The surface covered by the binder was a largely helical face of a bacterial DinB family protein, where aliphatic and aromatic side chains lay among polar residues and adjoining loops. The binder was a 70-residue miniprotein with three helices. All structures and binding effects described here were computed, and none was measured experimentally.

Target sequence: MPRGETVVRRTFMDNALQLVIEMNEWTWNRFKADLSDVTPEEIDWRPLPQANTINAILKHLRVEAEWSLVSLEHGQQSPYQDTASVEQLTKSIPLDFARNLRELDELYTRFIAALRSTTLAALKEQTVLDQVFPGGTPHPAHLLSFRQPLHLALHWGQIRTIRNLYRKTRGEPERYFPENPTFPQ

Starting binder sequence: MYELTEEEIEELMKLDNNPETERFYRNHLKFMISKVKRFFEEGFDDDEDVEFLDESLDYVFEMFRKFLRR

The predicted pose of the binder on its target:
């Protein structure tokens, strides 16, 4: 019979799905904290004439999170299986920073809850079409759990770049990028 | 996911391909890889977990090369 201390240690690190859940939680919570002081003036600031604003990038994050969650939940029965359906989703979401941040938080919460309620075996049996890879190659749905925090990190870096450029136009120092983030063990 | 023309991608790459964005993305990738390595070092290595993590790393390396054109 395992002792409680041994069980707690093994449960904390007992499968790869739990590891990825923790990566998703950590990345999302840090992103939210980093955006907590963003201002109305900077969310629509455009560093180049055709560049995305922070507002537009956050809308894109909401579109991707909706696509990811519905794909994880429904696999091949997802309504988001081609370019046209993703375009319709994009058109349905307004350019509204505060609303999109709130909805994105809900979507991440539901994504993590979906991961907690399933198994690797169940996720590997579902397939999704990933629009990042041209040709519509099917992928097992479990790859979305690893993709999600890296996709957030890419756009998080883009937002940080825009914020640093904006601060430079105001004569303010650039914000520090953390090199060694703290992660729960 | 955005559907972008080649010209729109080129404009975004002026921002997206800057050293700070690449460094931030690379640091998160290194963090995820280090967690996978620690997971295996702690003895959690059944075949399903190994396959999941190997496939996930291959997928994210493909994403990294595609988005950063490396």
């Amino acid at each position: 019979m395992p002792r409680g201390e041994t069980v707690v240690r093994r449960t904390f690190m007992d499968n790869a799905l739990q590891l990825v859940i923790e990566m998703n939680e950590w990345t999302w919570n840090r992103f939210k904290a980093d955006l907590s002081d963003v201002t109305p003036e900077e969310i629509d600031w455009r560093p180049l004439p055709q560049a995305n604003t922070i507002n537009a990038i956050l809308k894109h994050l909401r579109v991707e999170a909706e696509w990811s969650l519905v794909s994880l939940e429904h696999g091949q029965q997802s309504p988001y299986q081609d370019t046209a359906s993703v375009e319709q989703l994009t058109k349905s979401i307004p350019l509204d920073f505060a609303r999109n941040l709130r909805e994105l938080d809900e979507l991440y919460t539901r994504f993590i809850a979906a991961l907690r309620s399933t198994t690797l075996a169940a996720l590997k049996e579902q397939t999704v079409l990933d629009q990042v890879f041209p040709g519509g190659t099917p992928h097992p749905a479990h790859l979305l759990s690893f993709r999600q925090p890296l996709h957030l990190a890419l756009h998080w870096g883009q937002i940080r770049t825009i914020r640093n450029l904006y601060r430079k136009t105001r004569g303010e120092p650039e914000r520090y990028f953390p090199e060694n983030p703290t992660f729960p063990q | 996911m955005y559907e972008l023309t080649e010209e729109e991608i080129e404009e975004l790459m002026k921002l997206d391909n800057n050293p700070e964005t690449e460094r931030f993305y690379r640091n998160h990738l290194k963090f995820m890889i280090s967690k996978v390595k620690r997971f295996f070092e702690e003895g959690f290595d059944d075949d399903e977990d190994v396959e999941f993590l190997d496939e996930s790393l291959d997928y994210v390396f493909e994403m990294f090369r595609k988005f950063l054109r490396r």

Each variant was made from, and compared with, the best design up to that point, called the template. The starting design could not be placed on the target with confidence.

E48L, in binder helix 3, was predicted to be an affinity-reducing change. It exchanged a carboxylate for a hydrophobic side chain, but neither design had a reliable pose from which to explain the loss.

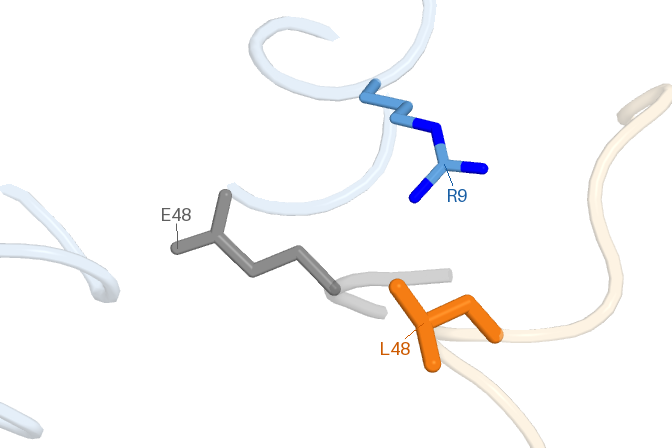
E48L near target R9, with the old binder superposed on the new pose, the old side chain in gray, the new in orange and the target residue in blue. Here and below, any dashes link polar atoms that lie close in one sampled model; the text counts only contacts that most of the models share.

Variant N27L/E51R showed a loss in computed affinity. It removed an amide from helix 2 and reversed a charge on helix 3, and the binding mode remained undefined.

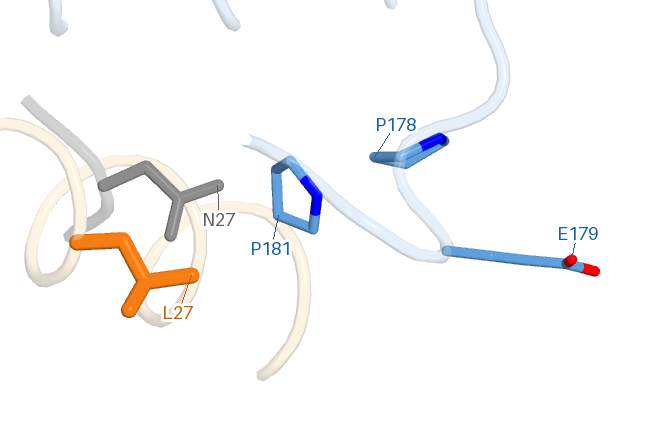
N27L beside target P178, E179 and P181.

With Y59W, the binder was expected to hold the target more loosely. A bulkier indole replaced the phenol on helix 3, but no dependable contacts emerged to account for the result.

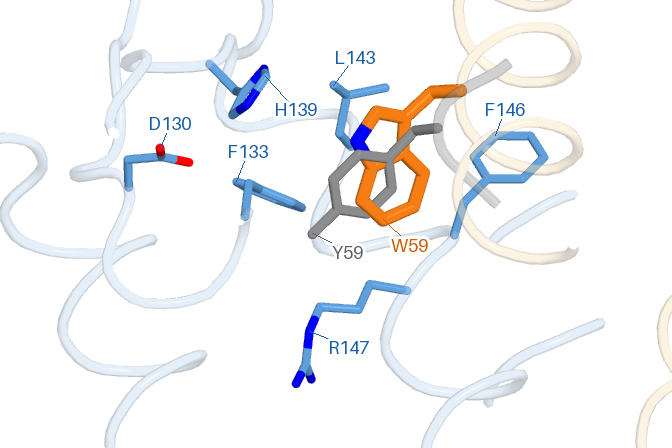
Y59W among target D130, F133, L143 and R147.

R23Y/E55N was modelled as affinity-reducing. Helix 2 lost a positive charge and helix 3 a negative one, and the binder's placement stayed uncertain.

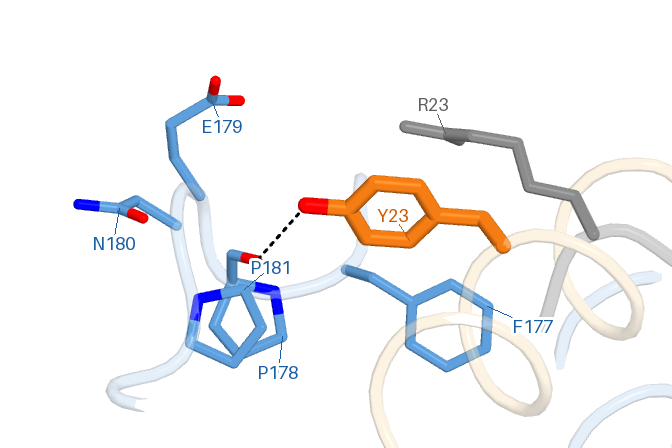
R23Y alongside target residues F177 to P181.

Variant E11F/F44L gave a loss in predicted affinity. An aromatic ring on helix 1, combined with a smaller hydrophobic residue in the loop after helix 2, produced no interpretable interface.

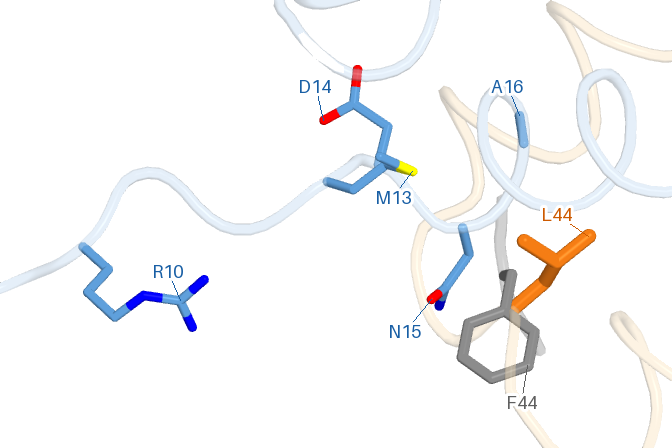
F44L near target R10, M13 and D14.

Once E48V/L57Y/K66I was introduced, the modelled binding was looser. Helix 3 traded charges for branched hydrophobic groups and gained a tyrosine, yet found no settled position on the target.

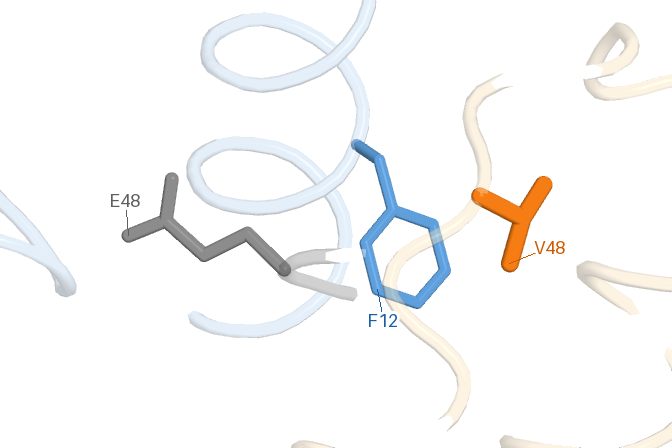
E48V near target F12, with the old binder superposed on the new pose.

F52S/Y59M was computed to reduce affinity. Both mutations stripped aromatic rings from helix 3, possibly removing useful packing surface, although no trustworthy pose supported that inference.

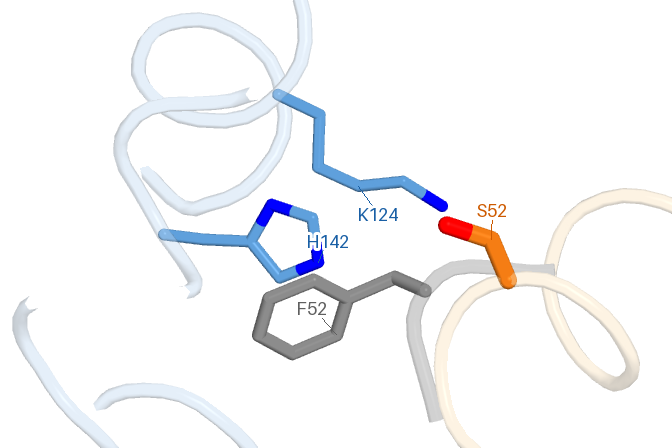
F52S near target K124 and H142, with the old binder superposed on the new pose.

Variant E11I/L15M showed essentially no change in predicted affinity. Contacts could now be assigned: binder M15, in the loop after helix 1, rested against target Q158, while I11 made no lasting contact. The starting design remained the template.

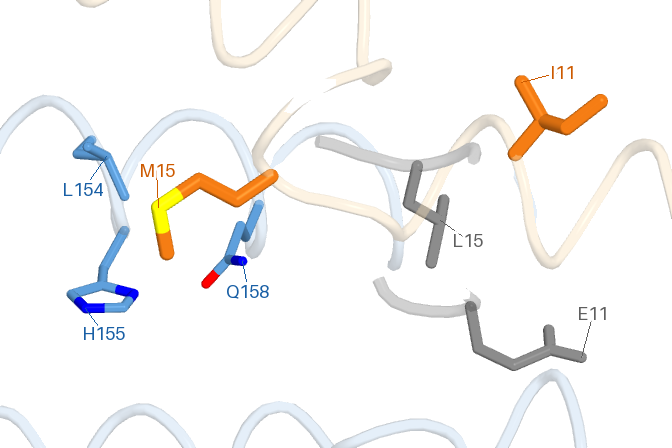
E11I/L15M with target L154, H155 and Q158, the old binder superposed on the new pose.

With M13K/T21S/H28Y, the binder was predicted to bind more tightly. In the resulting pose, K13 on helix 1 lay against target L48. On helix 2, S21 packed against target Q158 and hydrogen-bonded to target T161 and the G157 backbone. Binder Y28 nestled among target T27, P149, L150, A153 and F183, with a hydrogen bond to T27. Tyrosine plausibly suited this mostly nonpolar site because it offered a broad ring with a polar tip, although no single mutation could be credited. This variant became the template.

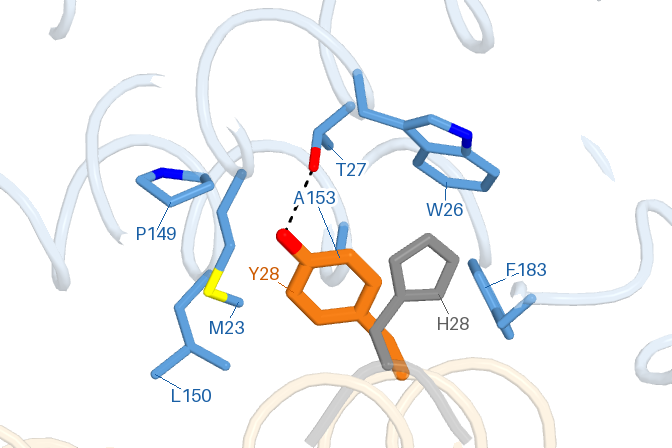
H28Y among target T27, P149, L150, A153 and F183.

F44N was an affinity-enhancing change in the model. Neither side chain at this loop position steadily engaged the target, and binder L12, E51 and Y59 lost their packing against target L48, K124 and F133, respectively. The contacts therefore did not explain the gain, though asparagine may have suited an exposed loop better. The mutation was carried forward.

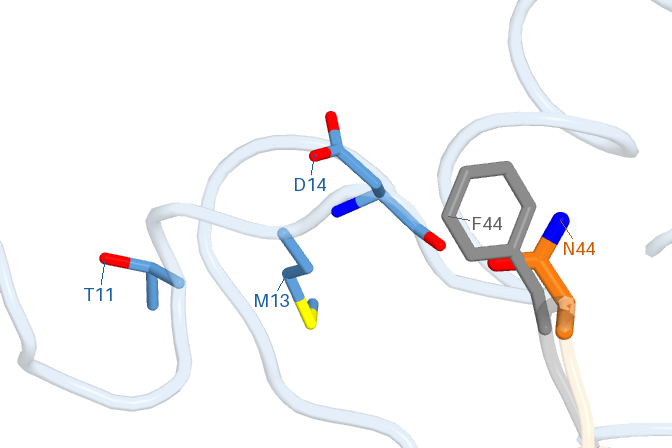
F44N near target T11, M13 and D14.

Variant Y28M/Y59E showed a large loss in computed affinity. Binder M28 kept the tyrosine's packing partners but lost the hydrogen bond to target T27. Binder Y59 had hydrogen-bonded to target D130 and R147 and packed against L143 and R147, whereas E59 retained only L143. Contacts along helix 2 also rearranged. The missing hydrogen bonds, or a carboxylate brought near target D130, may have contributed.

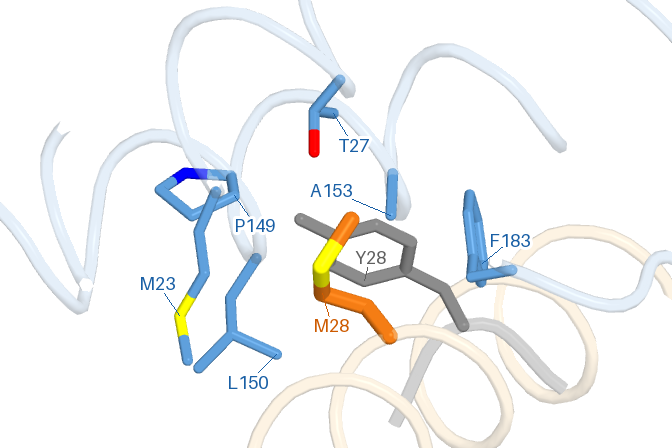
Y28M among target T27, P149, L150 and F183.

Once Y2M/F24P was introduced, the binder was expected to bind far more loosely. Y2, near the binder's N-terminus, had made no stable contact, but F24 had covered target W156, G157, R160 and F183. The variant could no longer be placed reliably. Proline removed that ring and, lacking a backbone amide hydrogen, probably disturbed helix 2, although its effect was not isolated.

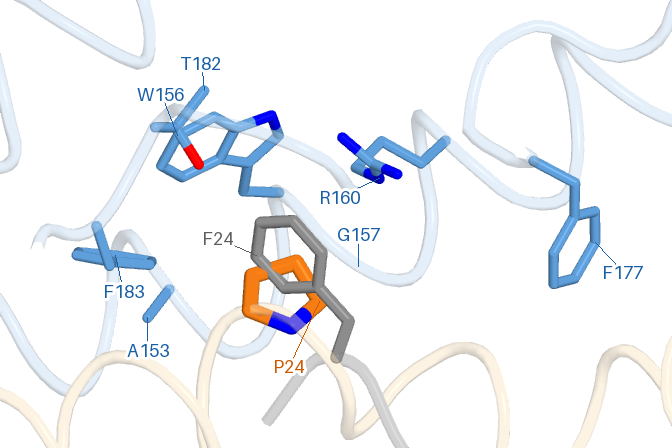
F24P beside target W156, G157, R160 and F183.

I9T/F24Y was predicted to be strongly affinity-reducing. Binder Y24 still met target G157 and R160 but lost W156 and F183, and binder Y25 lost target A153. On helix 1, T9 only grazed target L48, where I9 had had no steady partner. The site around position 24 may have had little room for an added hydroxyl, though I9T could also have weakened the binder's own fold.

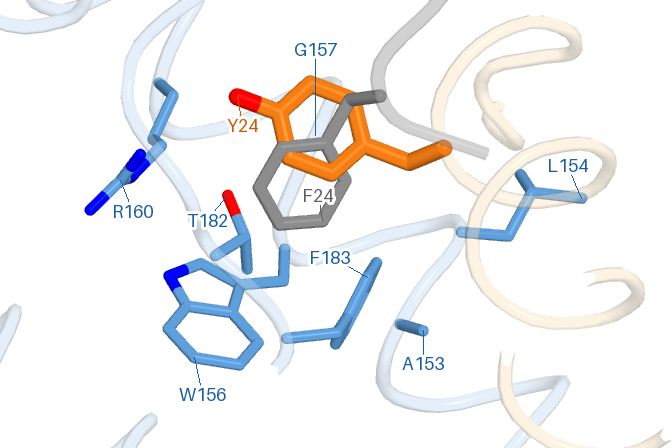
F24Y beside target W156, G157, R160 and F183.

Variant V60D gave a large loss in modelled affinity. The valine, on helix 3, had packed against target F146 and L150, and with aspartate no dependable pose remained. The likely cause was the cost of burying a charge against side chains that could not compensate for its lost hydration.

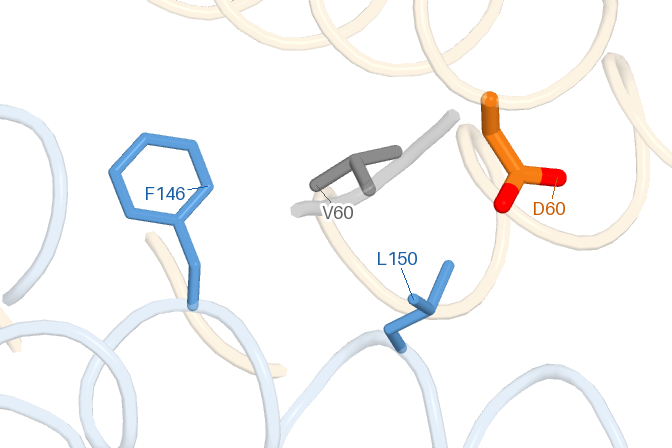
V60D with target F146 and L150, the variant superposed on the template's pose.

With E3L/E11S/Y28E, predicted binding was looser. Binder positions 3 and 11 had no persistent target contacts before or after. E28 preserved the hydrogen bond to target T27 and packing with L150 and A153, but lost P149 and F183. The pose shifted, and binder F24 also parted from target F183. This suggested that the hydrogen bond could not substitute for the aromatic ring.

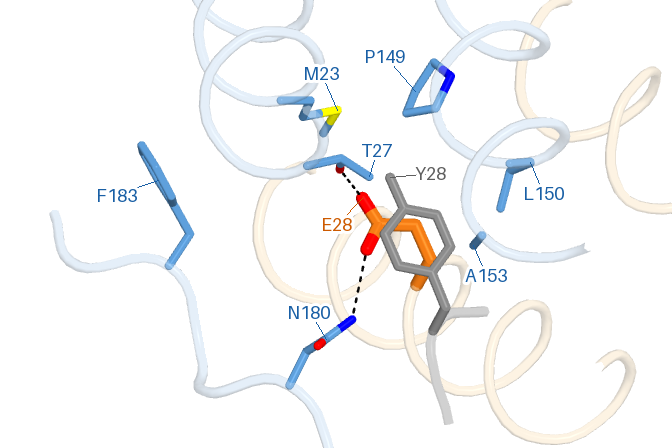
Y28E among target T27, P149, L150, A153 and F183.

E48F/F52Y was computed to reduce affinity sharply. On helix 3, E48 had leaned on target L120, and F52 had occupied a mostly hydrophobic patch formed by target A16, V20, L120, H142 and F146. The variant had no well-defined binding mode. A buried hydroxyl at 52 or excess bulk at 48 could have been responsible.

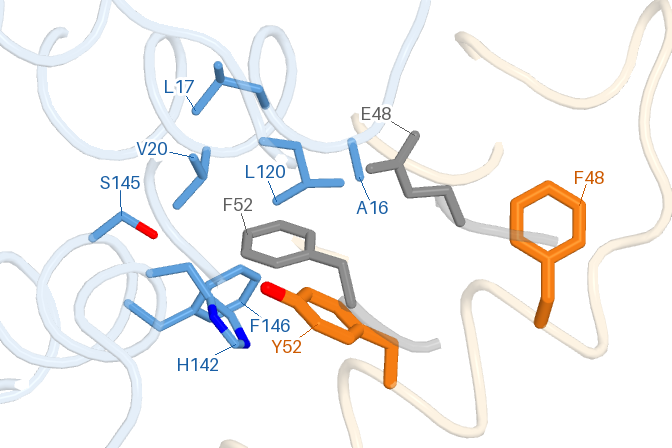
E48F/F52Y with target A16, V20, L120, H142 and F146, the variant superposed on the template's pose.

Variant F31W/R38K showed a gain in predicted affinity. On helix 2, F31 had packed against target W26, F183 and P184. W31 kept these partners, reached target M23 and added a hydrogen bond to the P184 backbone. K38 merely brushed target Q185, R38 having made no steady contact, and binder N27 lost its packing with target F183. The larger indole and its NH donor offered the likelier explanation, although the mutations were not tested separately. Both entered the template.

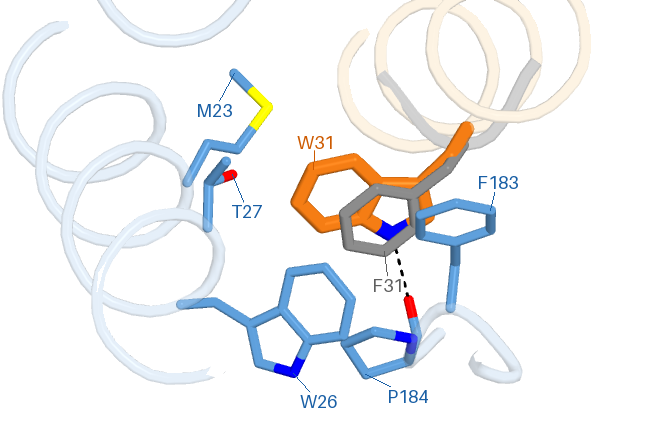
F31W among target M23, W26, F183 and P184.

Once V60D/M63L was introduced, the binder was modelled as binding far more loosely. Binder D60 touched target L150 but lost F146. Further along helix 3, M63 had lain against target R147 and L150, whereas L63 met F133 instead. Binder Y59 also lost its hydrogen bond to target D130, and new contacts from binder L15 and S21 did not compensate. Since V60D alone had been very unfavorable, the charge probably explained much of the loss.

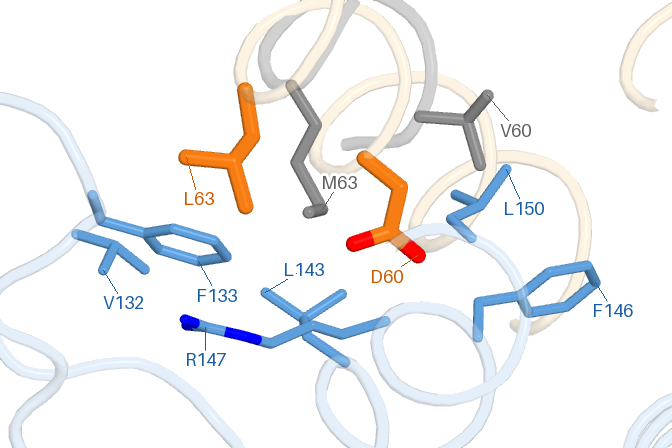
V60D/M63L among target F133, F146, R147 and L150.

The best design overall carried M13K/T21S/H28Y/F31W/R38K/F44N. It had a confidently modelled interface and was predicted to bind far better than the starting design.

Final binder sequence: MYELTEEEIEELKKLDNNPESERFYRNYLKWMISKVKKFFEEGNDDDEDVEFLDESLDYVFEMFRKFLRR

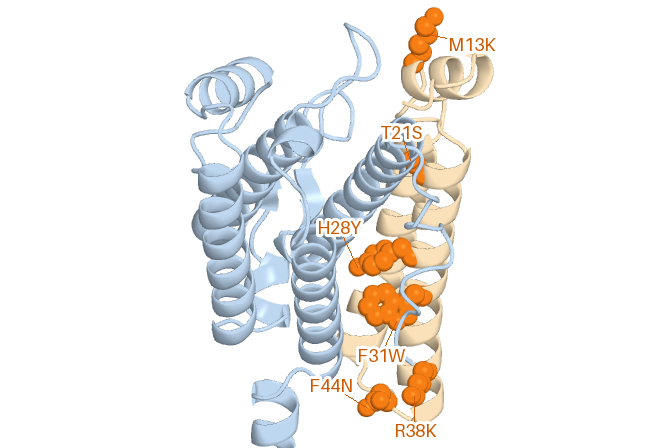
The final complex, with the target in pale blue, the binder in pale orange and side chains that differ from the start as orange spheres.

Taken together, the predictions favored an interface carried by binder helices 2 and 3, with aromatic packing supplemented by hydrogen bonds. On helix 2, they favored phenylalanine at 24 against target W156 and F183, tyrosine at 28 to pack and reach target T27, and tryptophan at 31 against target M23, W26 and P184, with a small hydroxyl residue at 21 beside target T161. On helix 3, they favored retaining phenylalanine at 52, tyrosine at 59 near target D130, and nonpolar residues at 60 and 63 over the patch around target F146 and L150. Off the interface, asparagine was preferred to phenylalanine at binder position 44. The clearest change to avoid was a negative charge at 60. Combined mutations also argued, less directly, against proline at 24, added hydroxyls at 24 or 52, and removal of the rings at 28 and 59.